The target was adenine phosphoribosyltransferase.

Target sequence: MDLKQYVTTVENWPKEGITFRDITTIMDHGPAYKYATDQIVEYAKELGAEIVVGPEARGFIIGCPVAYALEIGFAPVRKPGKLPRKVISADYGLEYGKDTLTMHNDAIKPGQKVLICDDLLATGGTVEATVRLVEQLGGQVVGCAFLIELLELNGREKLGDLNIKTLIQY

Starting minibinder sequence: QNYTLEEMVERLIQAETEAEVKALYREFRDYPSLNDFKKMFLEAAFVLAMKALRQGKSRASLRQSVKNVGYFYPQ

This is the structural model for those sequences.
């Protein structure tokens, strides 16, 4: 299946020189959504993943079906103030580290093999911060899976030697 | 002044030095009108503008790169 064909694209919207892209047309098409999920499930099996971690909100959409299919758990990563109970934090962002992500301080067991899932690998800041959260809890990131990679933004470079899978490239 | 996202991105594209690109991005990124999706696109435009200046790419090539990475507006 060619997943790229299911991405809705509108040229020159909302203004000339901008390409709008919408991934909801993958998610609302059952066979495409299943195919995308199954590709990540096979990747996760090969890596021996024991839990899935995904940042809000679209990492939930990508990661939760994978966790369900593997009969493993899912732990959310959210902006400050969205998770009750004790959390740990990691800062990220280009220059000055102005953005923050959190996860529960008990979400990951030491040595646990973690798959990180998100919809988009752009500049890599969000996933790099998510890796740091997992590692602060003693988890081992075995792979990172994304629906879409924006190649010209070189987000892979933030992740060093981590194993990365992307399903669609722009 | 109150810029639209498109005006911010155009200003980044027209900048002639890395110092100008950095100064514009620092000014724009904290505008209260920017939601998370607009911030993501602005950040992409910043990275591409910096890359273009470092690689000696034309302004036309930079515009194509900005168009290619696209604006993702999920639900």
């Amino acid at each position: 299946m060619d997943l790229k064909q299911y991405v809705t694209t509108v040229e020159n919207w909302p203004k000339e020189g901008i390409t709008f892209r919408d991934i909801t047309t993958i998610m609302d098409h059952g066979p495409a959504y299943k195919y995308a999920t199954d590709q990540i499930v096979e990747y996760a099996k090969e890596l021996g993943a024991e839990i899935v971690v995904g940042p809000e909100a679209r990492g939930f959409i990508i990661g939760c079906p994978v966790a369900y299919a593997l009969e493993i758990g899912f732990a959310p990563v959210r902006k400050p103030g969205k998770l009750p109970r004790k959390v740990i934090s990691a800062d990220y962002g280009l220059e000055y580290g102005k953005d923050t992500l959190t996860m529960h301080n008990d979400a990951i067991k030491p040595g646990q093999k973690v798959l990180i899932c998100d919809d988009l690998l752009a500049t890599g800041g969000t996933v790099e911060a998510t890796v740091r959260l997992v590692e602060q809890l003693g988890g081992q990131v075995v792979g990172c899976a994304f629906l879409i990679e924006l190649l010209e933004l070189n987000g892979r470079e933030k992740l060093g030697d981590l194993n990365i899978k992307t399903l669609i490239q722009y | 002044q109150n810029y639209t996202l498109e005006e911010m991105v155009e200003r980044l594209i027209q900048a002639e030095t890395e110092a100008e690109v950095k100064a514009l991005y620092r000014e724009f990124r904290d505008y209260p009108s920017l939601n998370d999706f607009k911030k993501m696109f602005l950040e992409a435009a910043f990275v591409l503008a910096m890359k273009a200046l470092r690689q000696g790419k034309s302004r036309a090539s930079l515009r194509q790169s900005v168009k290619n990475v696209g604006y993702f507006y999920p639900q």

All structures and binding outcomes described here were predicted by computation, and none was measured in an experiment.

## Variant 1: D36E and K39R

With D36E and K39R in helix 3, predicted affinity was higher than for the starting design. Binder residue 36 kept its salt bridge to target K79, while R39 formed one with target D99 where the lysine had made no steady contact. The added charge pair was a plausible source of the gain, although the variant did not separate the mutations. Both were carried forward.

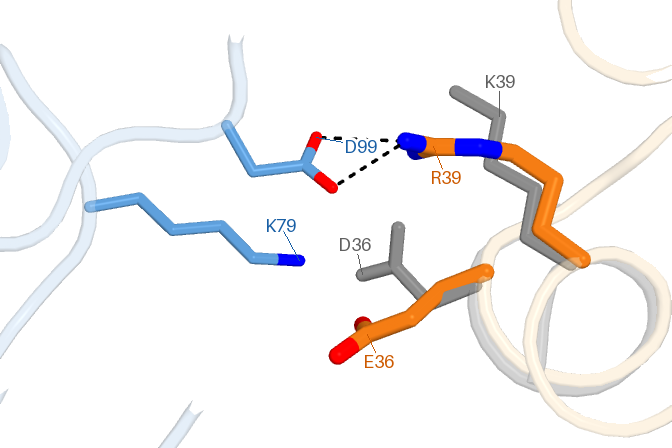
D36E and K39R are shown with the old side chains in gray, the new ones in orange, and target K79 and D99 in blue. The close-ups each come from a single predicted structure, whose polar contacts are dashed; the text goes by what most predictions agree on, which may be fewer bonds.

## Variant 2: F41L

F41L, in helix 3, scored below the best design so far. The phenylalanine had rested against target I18, whereas leucine found no lasting partner and the binder shifted on the target. The smaller side chain may have supported this arrangement less well.

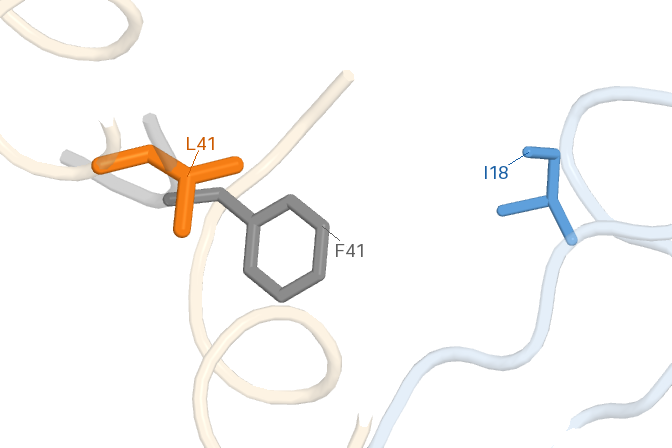
F41L is shown with target I18.

## Variant 3: K51W and F72I

Combining K51W in helix 3 with F72I in helix 4 made the modelled interaction much weaker. Tryptophan lost the lysine's hydrogen bonds to target N154 and the backbone of target E152. Isoleucine still met target R21, L120 and L150 but no longer reached I23 or I148. Either the lost polar bonds or the poorer filling of a largely hydrophobic pocket could have been responsible.

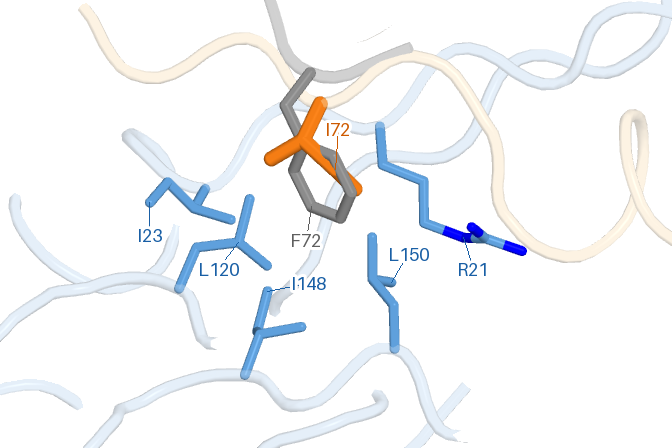
F72I is shown among target R21, I23, L120, I148 and L150.

## Variant 4: E43F

The predicted effect of E43F, in helix 3, was negative. Glutamate had lain against target L94 and T123 and hydrogen-bonded to the threonine. Phenylalanine touched target Y96 and T123 but could not make that bond, and binder Y25 lost contact with target L94 and E95. New contacts around target Y96 apparently did not compensate.

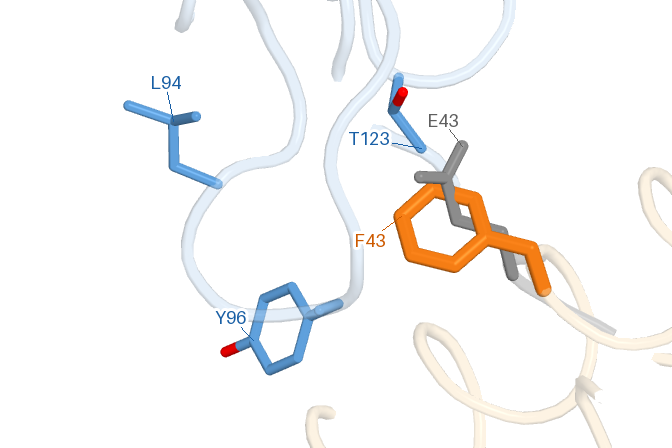
E43F appears with target L94, Y96 and T123.

## Variant 5: E36A

The E36A variant was predicted to bind worse. Alanine removed the salt bridge from helix 3 to target K79, and neighbouring binder F37 lost its contact with target R58. This suggested that an acidic side chain was useful opposite the lysine.

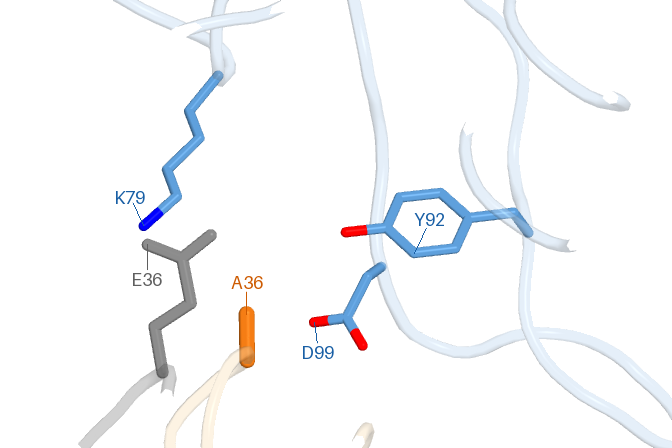
E36A is drawn with target K79, Y92 and D99.

## Variant 6: F72Y

F72Y lowered predicted affinity. The helix 4 phenylalanine had contacted target R21, I23, L120, I148 and L150, of which tyrosine retained only L120 and I148. The mostly nonpolar pocket probably accommodated the added hydroxyl poorly, and a new salt bridge between binder D30 and target K98 did not make up the difference.

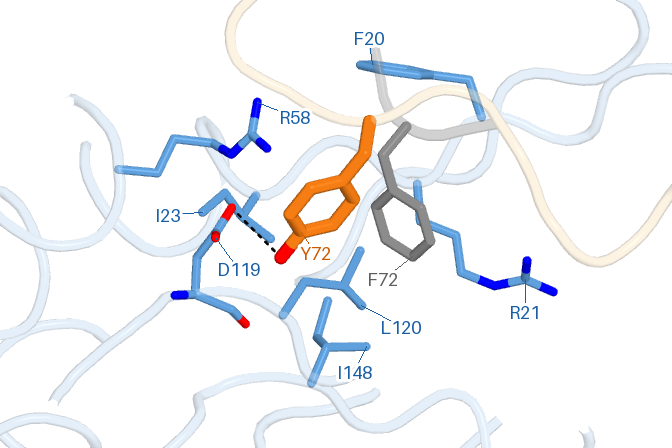
F72Y is shown among target residues including R21, I23, L120 and I148.

## Variant 7: Y25R and L48I

The variant carrying Y25R in helix 2 and L48I in helix 3 scored far below the best design so far. Arginine gained a salt bridge to target E95 but gave up the tyrosine's packing against target L94, while binder K22 and R26 lost their contacts with that glutamate. Isoleucine preserved the leucine's contacts with target E152 and L153. The changes pointed toward disruption along helix 2, but a cost from L48I could not be excluded.

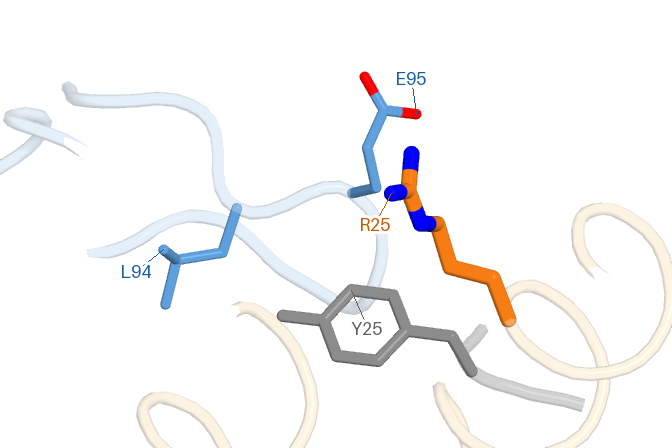
Y25R appears with target L94 and E95.

## Variant 8: R39N

R39N weakened the modelled interaction. The short, neutral asparagine lost the salt bridge from helix 3 to target D99, and no other contact changed. This supported the idea that arginine's reach and charge had contributed in the first variant.

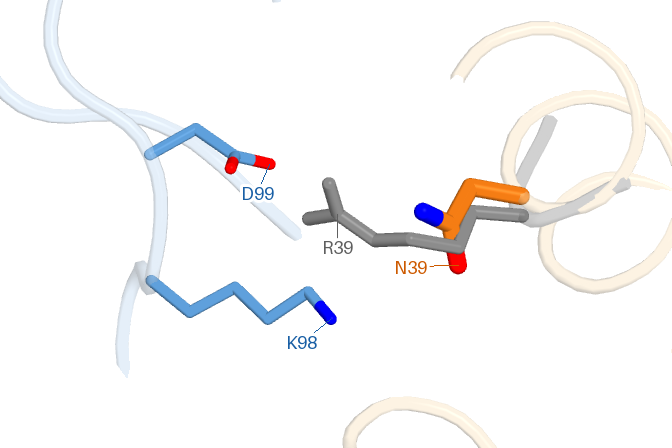
R39N is drawn with target K98 and D99.

## Variant 9: E36D and K67E

Predicted affinity was much lower with E36D in helix 3 and K67E in helix 4. Aspartate still paired with target K79. The charge reversal at binder position 67 removed a salt bridge to target E11 and a backbone hydrogen bond to target T19, leaving only glancing contact with G17 and T19. Repulsion from target E11 was plausible, but several helix 2 contacts with target E95 also disappeared, and neither mutation was tested alone.

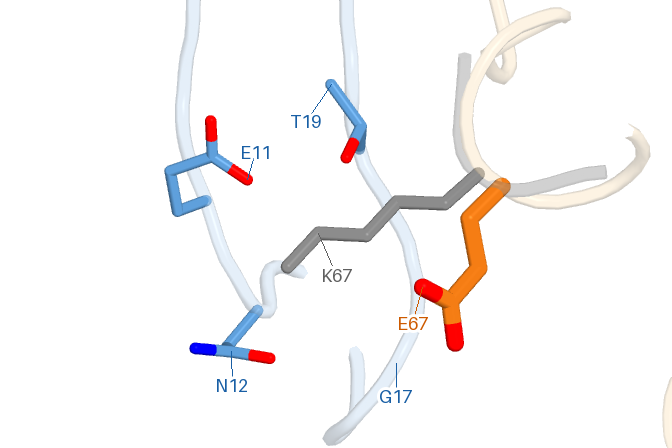
K67E is shown with target E11, N12, G17 and T19.

## Variant 10: A45V

A45V, in helix 3, had a positive predicted effect and was carried forward. Neither alanine nor valine made steady contact with the target, and binder K67 lost its salt bridge to target E11, so the contacts did not explain the gain. Better packing within the binder was one untested possibility.

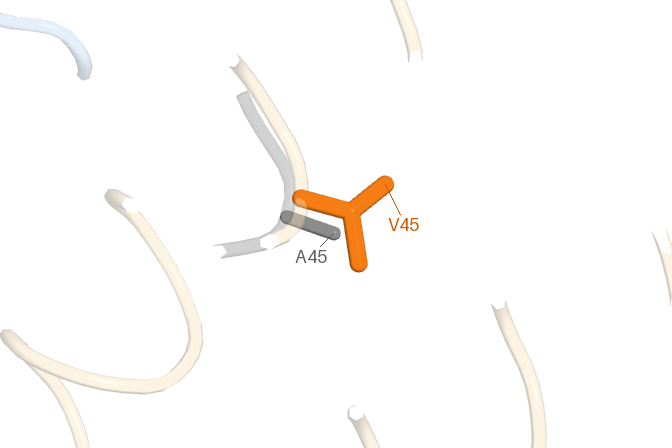
A45V is shown with no target residue close enough to draw.

## Variant 11: F41V and A44F

Together, the helix 3 mutations F41V and A44F left predicted affinity about the same and were not kept. Valine only grazed target I18, where phenylalanine had packed. At binder position 44, alanine had touched just target L153, while the new ring also reached A122, T123 and L150. A gain at one position may have cancelled a loss at the other.

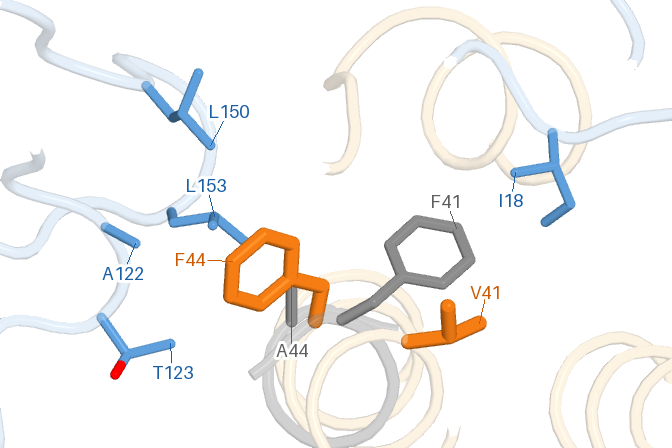
A44F and F41V appear with target I18, A122, T123, L150 and L153.

## Variant 12: K22R

K22R, in helix 2, scored about level with the best design so far and was not adopted. Arginine kept the lysine's contact with target E95 and added a salt bridge to it. Meanwhile, binder Y25 lost its packing against target L94 and binder R39 its bridge to target D99, possibly offsetting the new pair.

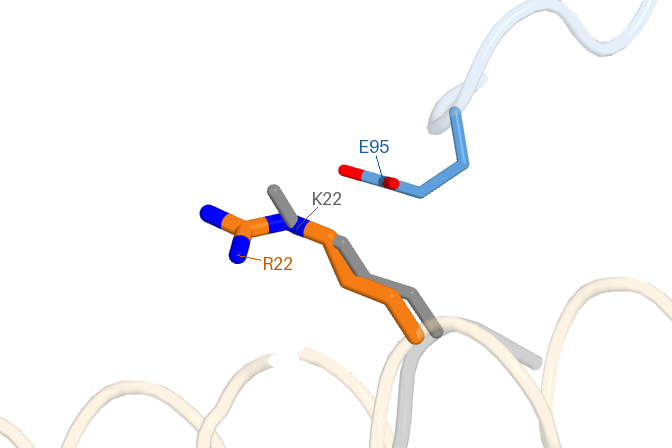
K22R is drawn with target E95.

## Variant 13: F41L and K67N

With F41L in helix 3 and K67N in helix 4, the design was predicted to bind worse. Leucine again lost contact with target I18. Binder K67 had touched target G17 and bonded through its backbone to target T19, whereas asparagine hydrogen-bonded to both the backbone and side chain of that threonine. Since F41L had already been unfavorable alone, the effect of K67N remained unclear.

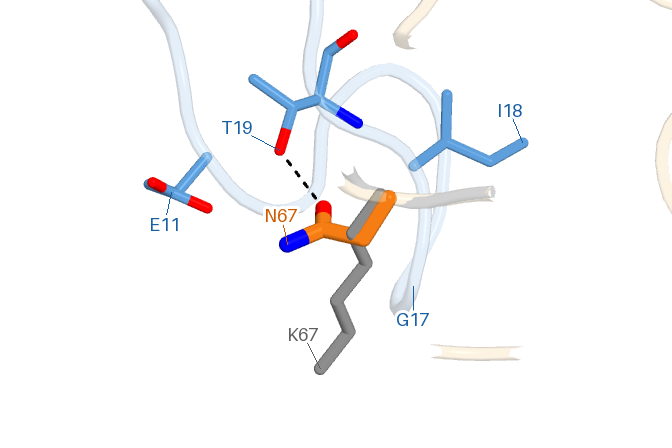
K67N is shown with target E11, G17, I18 and T19.

## Variant 14: L48K and Y71S

L48K in helix 3 and Y71S in helix 4 had a strongly negative predicted effect. The leucine had packed against target E152 and L153, and the tyrosine's backbone had paired with that of target T19 and R21. The variant could not be placed reliably on the target, so its new contacts were unknown. Putting a charge beside target L153 may have been costly, but neither mutation could be singled out.

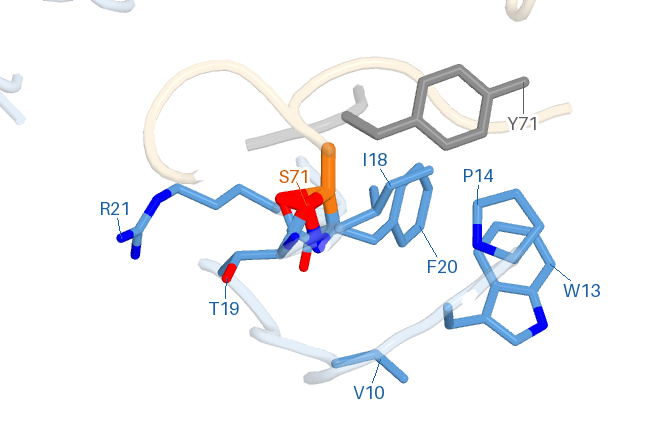
Y71S appears among target residues including I18, T19, F20 and R21.

## Variant 15: S65R and V66Q

The modelled interaction became far weaker with S65R and V66Q in helix 4. Arginine replaced the serine's hydrogen bond to target E152 with a salt bridge, and glutamine, like valine, only brushed target G17. Binder N68 lost its hydrogen bond to target E152, binder Y73 its backbone pairing with target R21, and binder F41 its contact with target I18. The bulkier pair may have unsettled the surrounding fit despite the complementary charge.

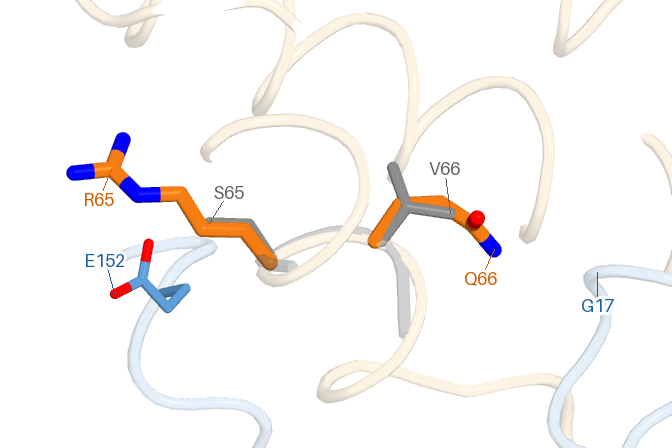
S65R and V66Q are drawn with target G17 and E152.

## Variant 16: A44G

A44G, in helix 3, made little difference to predicted binding and was not retained. Alanine had packed against target L153, whereas glycine made only faint contact with target T123 and L153. The methyl group seemed to contribute little, although new contacts from binder Y71 to target P14 and I18 could have masked a loss.

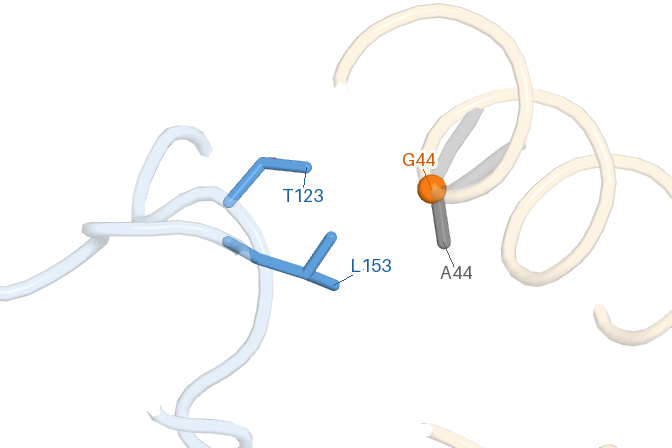
A44G is shown with target T123 and L153.

## Variant 17: Y71E

Y71E, in helix 4, raised predicted affinity and was kept. Tyrosine had made backbone hydrogen bonds to target T19 and R21. Glutamate retained the one to R21, packed against both residues and added a salt bridge to the arginine, a likely reason for the gain. Elsewhere, binder E43 gained a hydrogen bond to the backbone of target L94, and binder P74 and Q75 settled against target W13 and I18, respectively. Binder E6, F41 and K67 lost packing contacts.

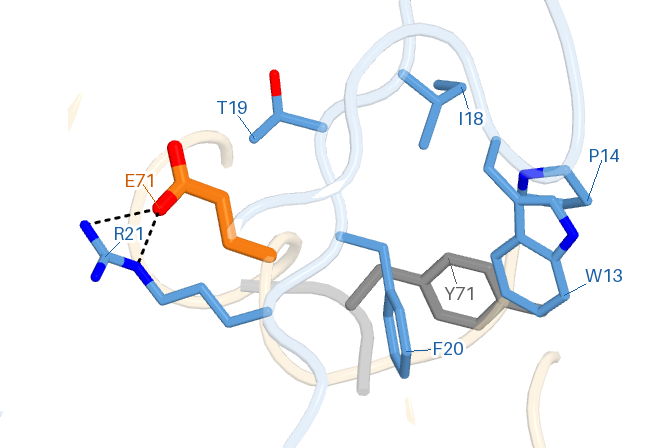
Y71E appears with target W13, P14, I18, T19, F20 and R21.

## The final design and what the target favored

The best design overall was variant 17, which carried D36E, K39R, A45V and Y71E. It was predicted to bind far better than the starting design, and its interface was modelled with confidence.

Final sequence: QNYTLEEMVERLIQAETEAEVKALYREFRDYPSLNEFKRMFLEAVFVLAMKALRQGKSRASLRQSVKNVGEFYPQ

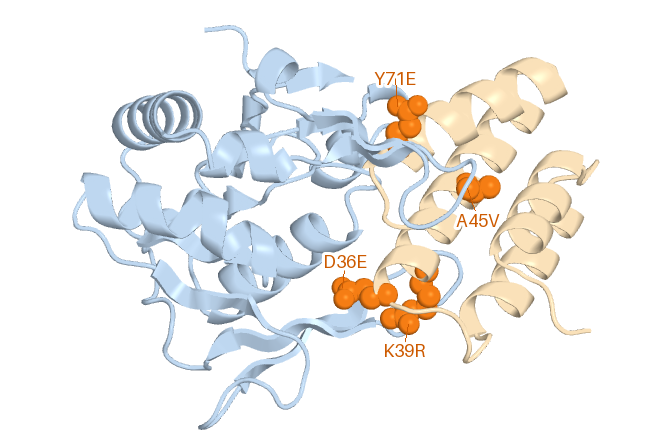
The whole final complex is shown with the target in pale blue, the binder in pale orange and the side chains that differ from the start as orange spheres.

The predictions favored hydrophobic contacts bordered by well-placed charges. On helix 4, this meant phenylalanine at binder position 72, finally seated against target R21, I148, L150 and Y170, and glutamate at 71 opposite target R21. On helix 3, they favored an acid at 36 facing target K79, arginine at 39, phenylalanine over leucine at 41, and valine over alanine at 45. The last three had no steady target contact in the final model, so their preferences were clearer than their structural roles.

Two further patches carried the modelled interface. Binder A44, V47, L48 and V69 covered target L153 with nonpolar side chains, while binder K51 and S65 hydrogen-bonded to target E152. Binder K22, Y25, R26, R29 and F46 supplied basic and aromatic side chains around target L94 and E95, and binder E43 linked target L94 and T123 through hydrogen bonds.

The predictions argued against adding a hydroxyl at binder position 72, removing the charge at 36 or 39, or putting phenylalanine at 43. The largest losses came from paired mutations, K51W with F72I, Y25R with L48I, E36D with K67E, L48K with Y71S, and S65R with V66Q, whose individual effects remained unresolved. Extra salt bridges to target E95 or E152 brought no predicted gain in variants that also lost existing contacts.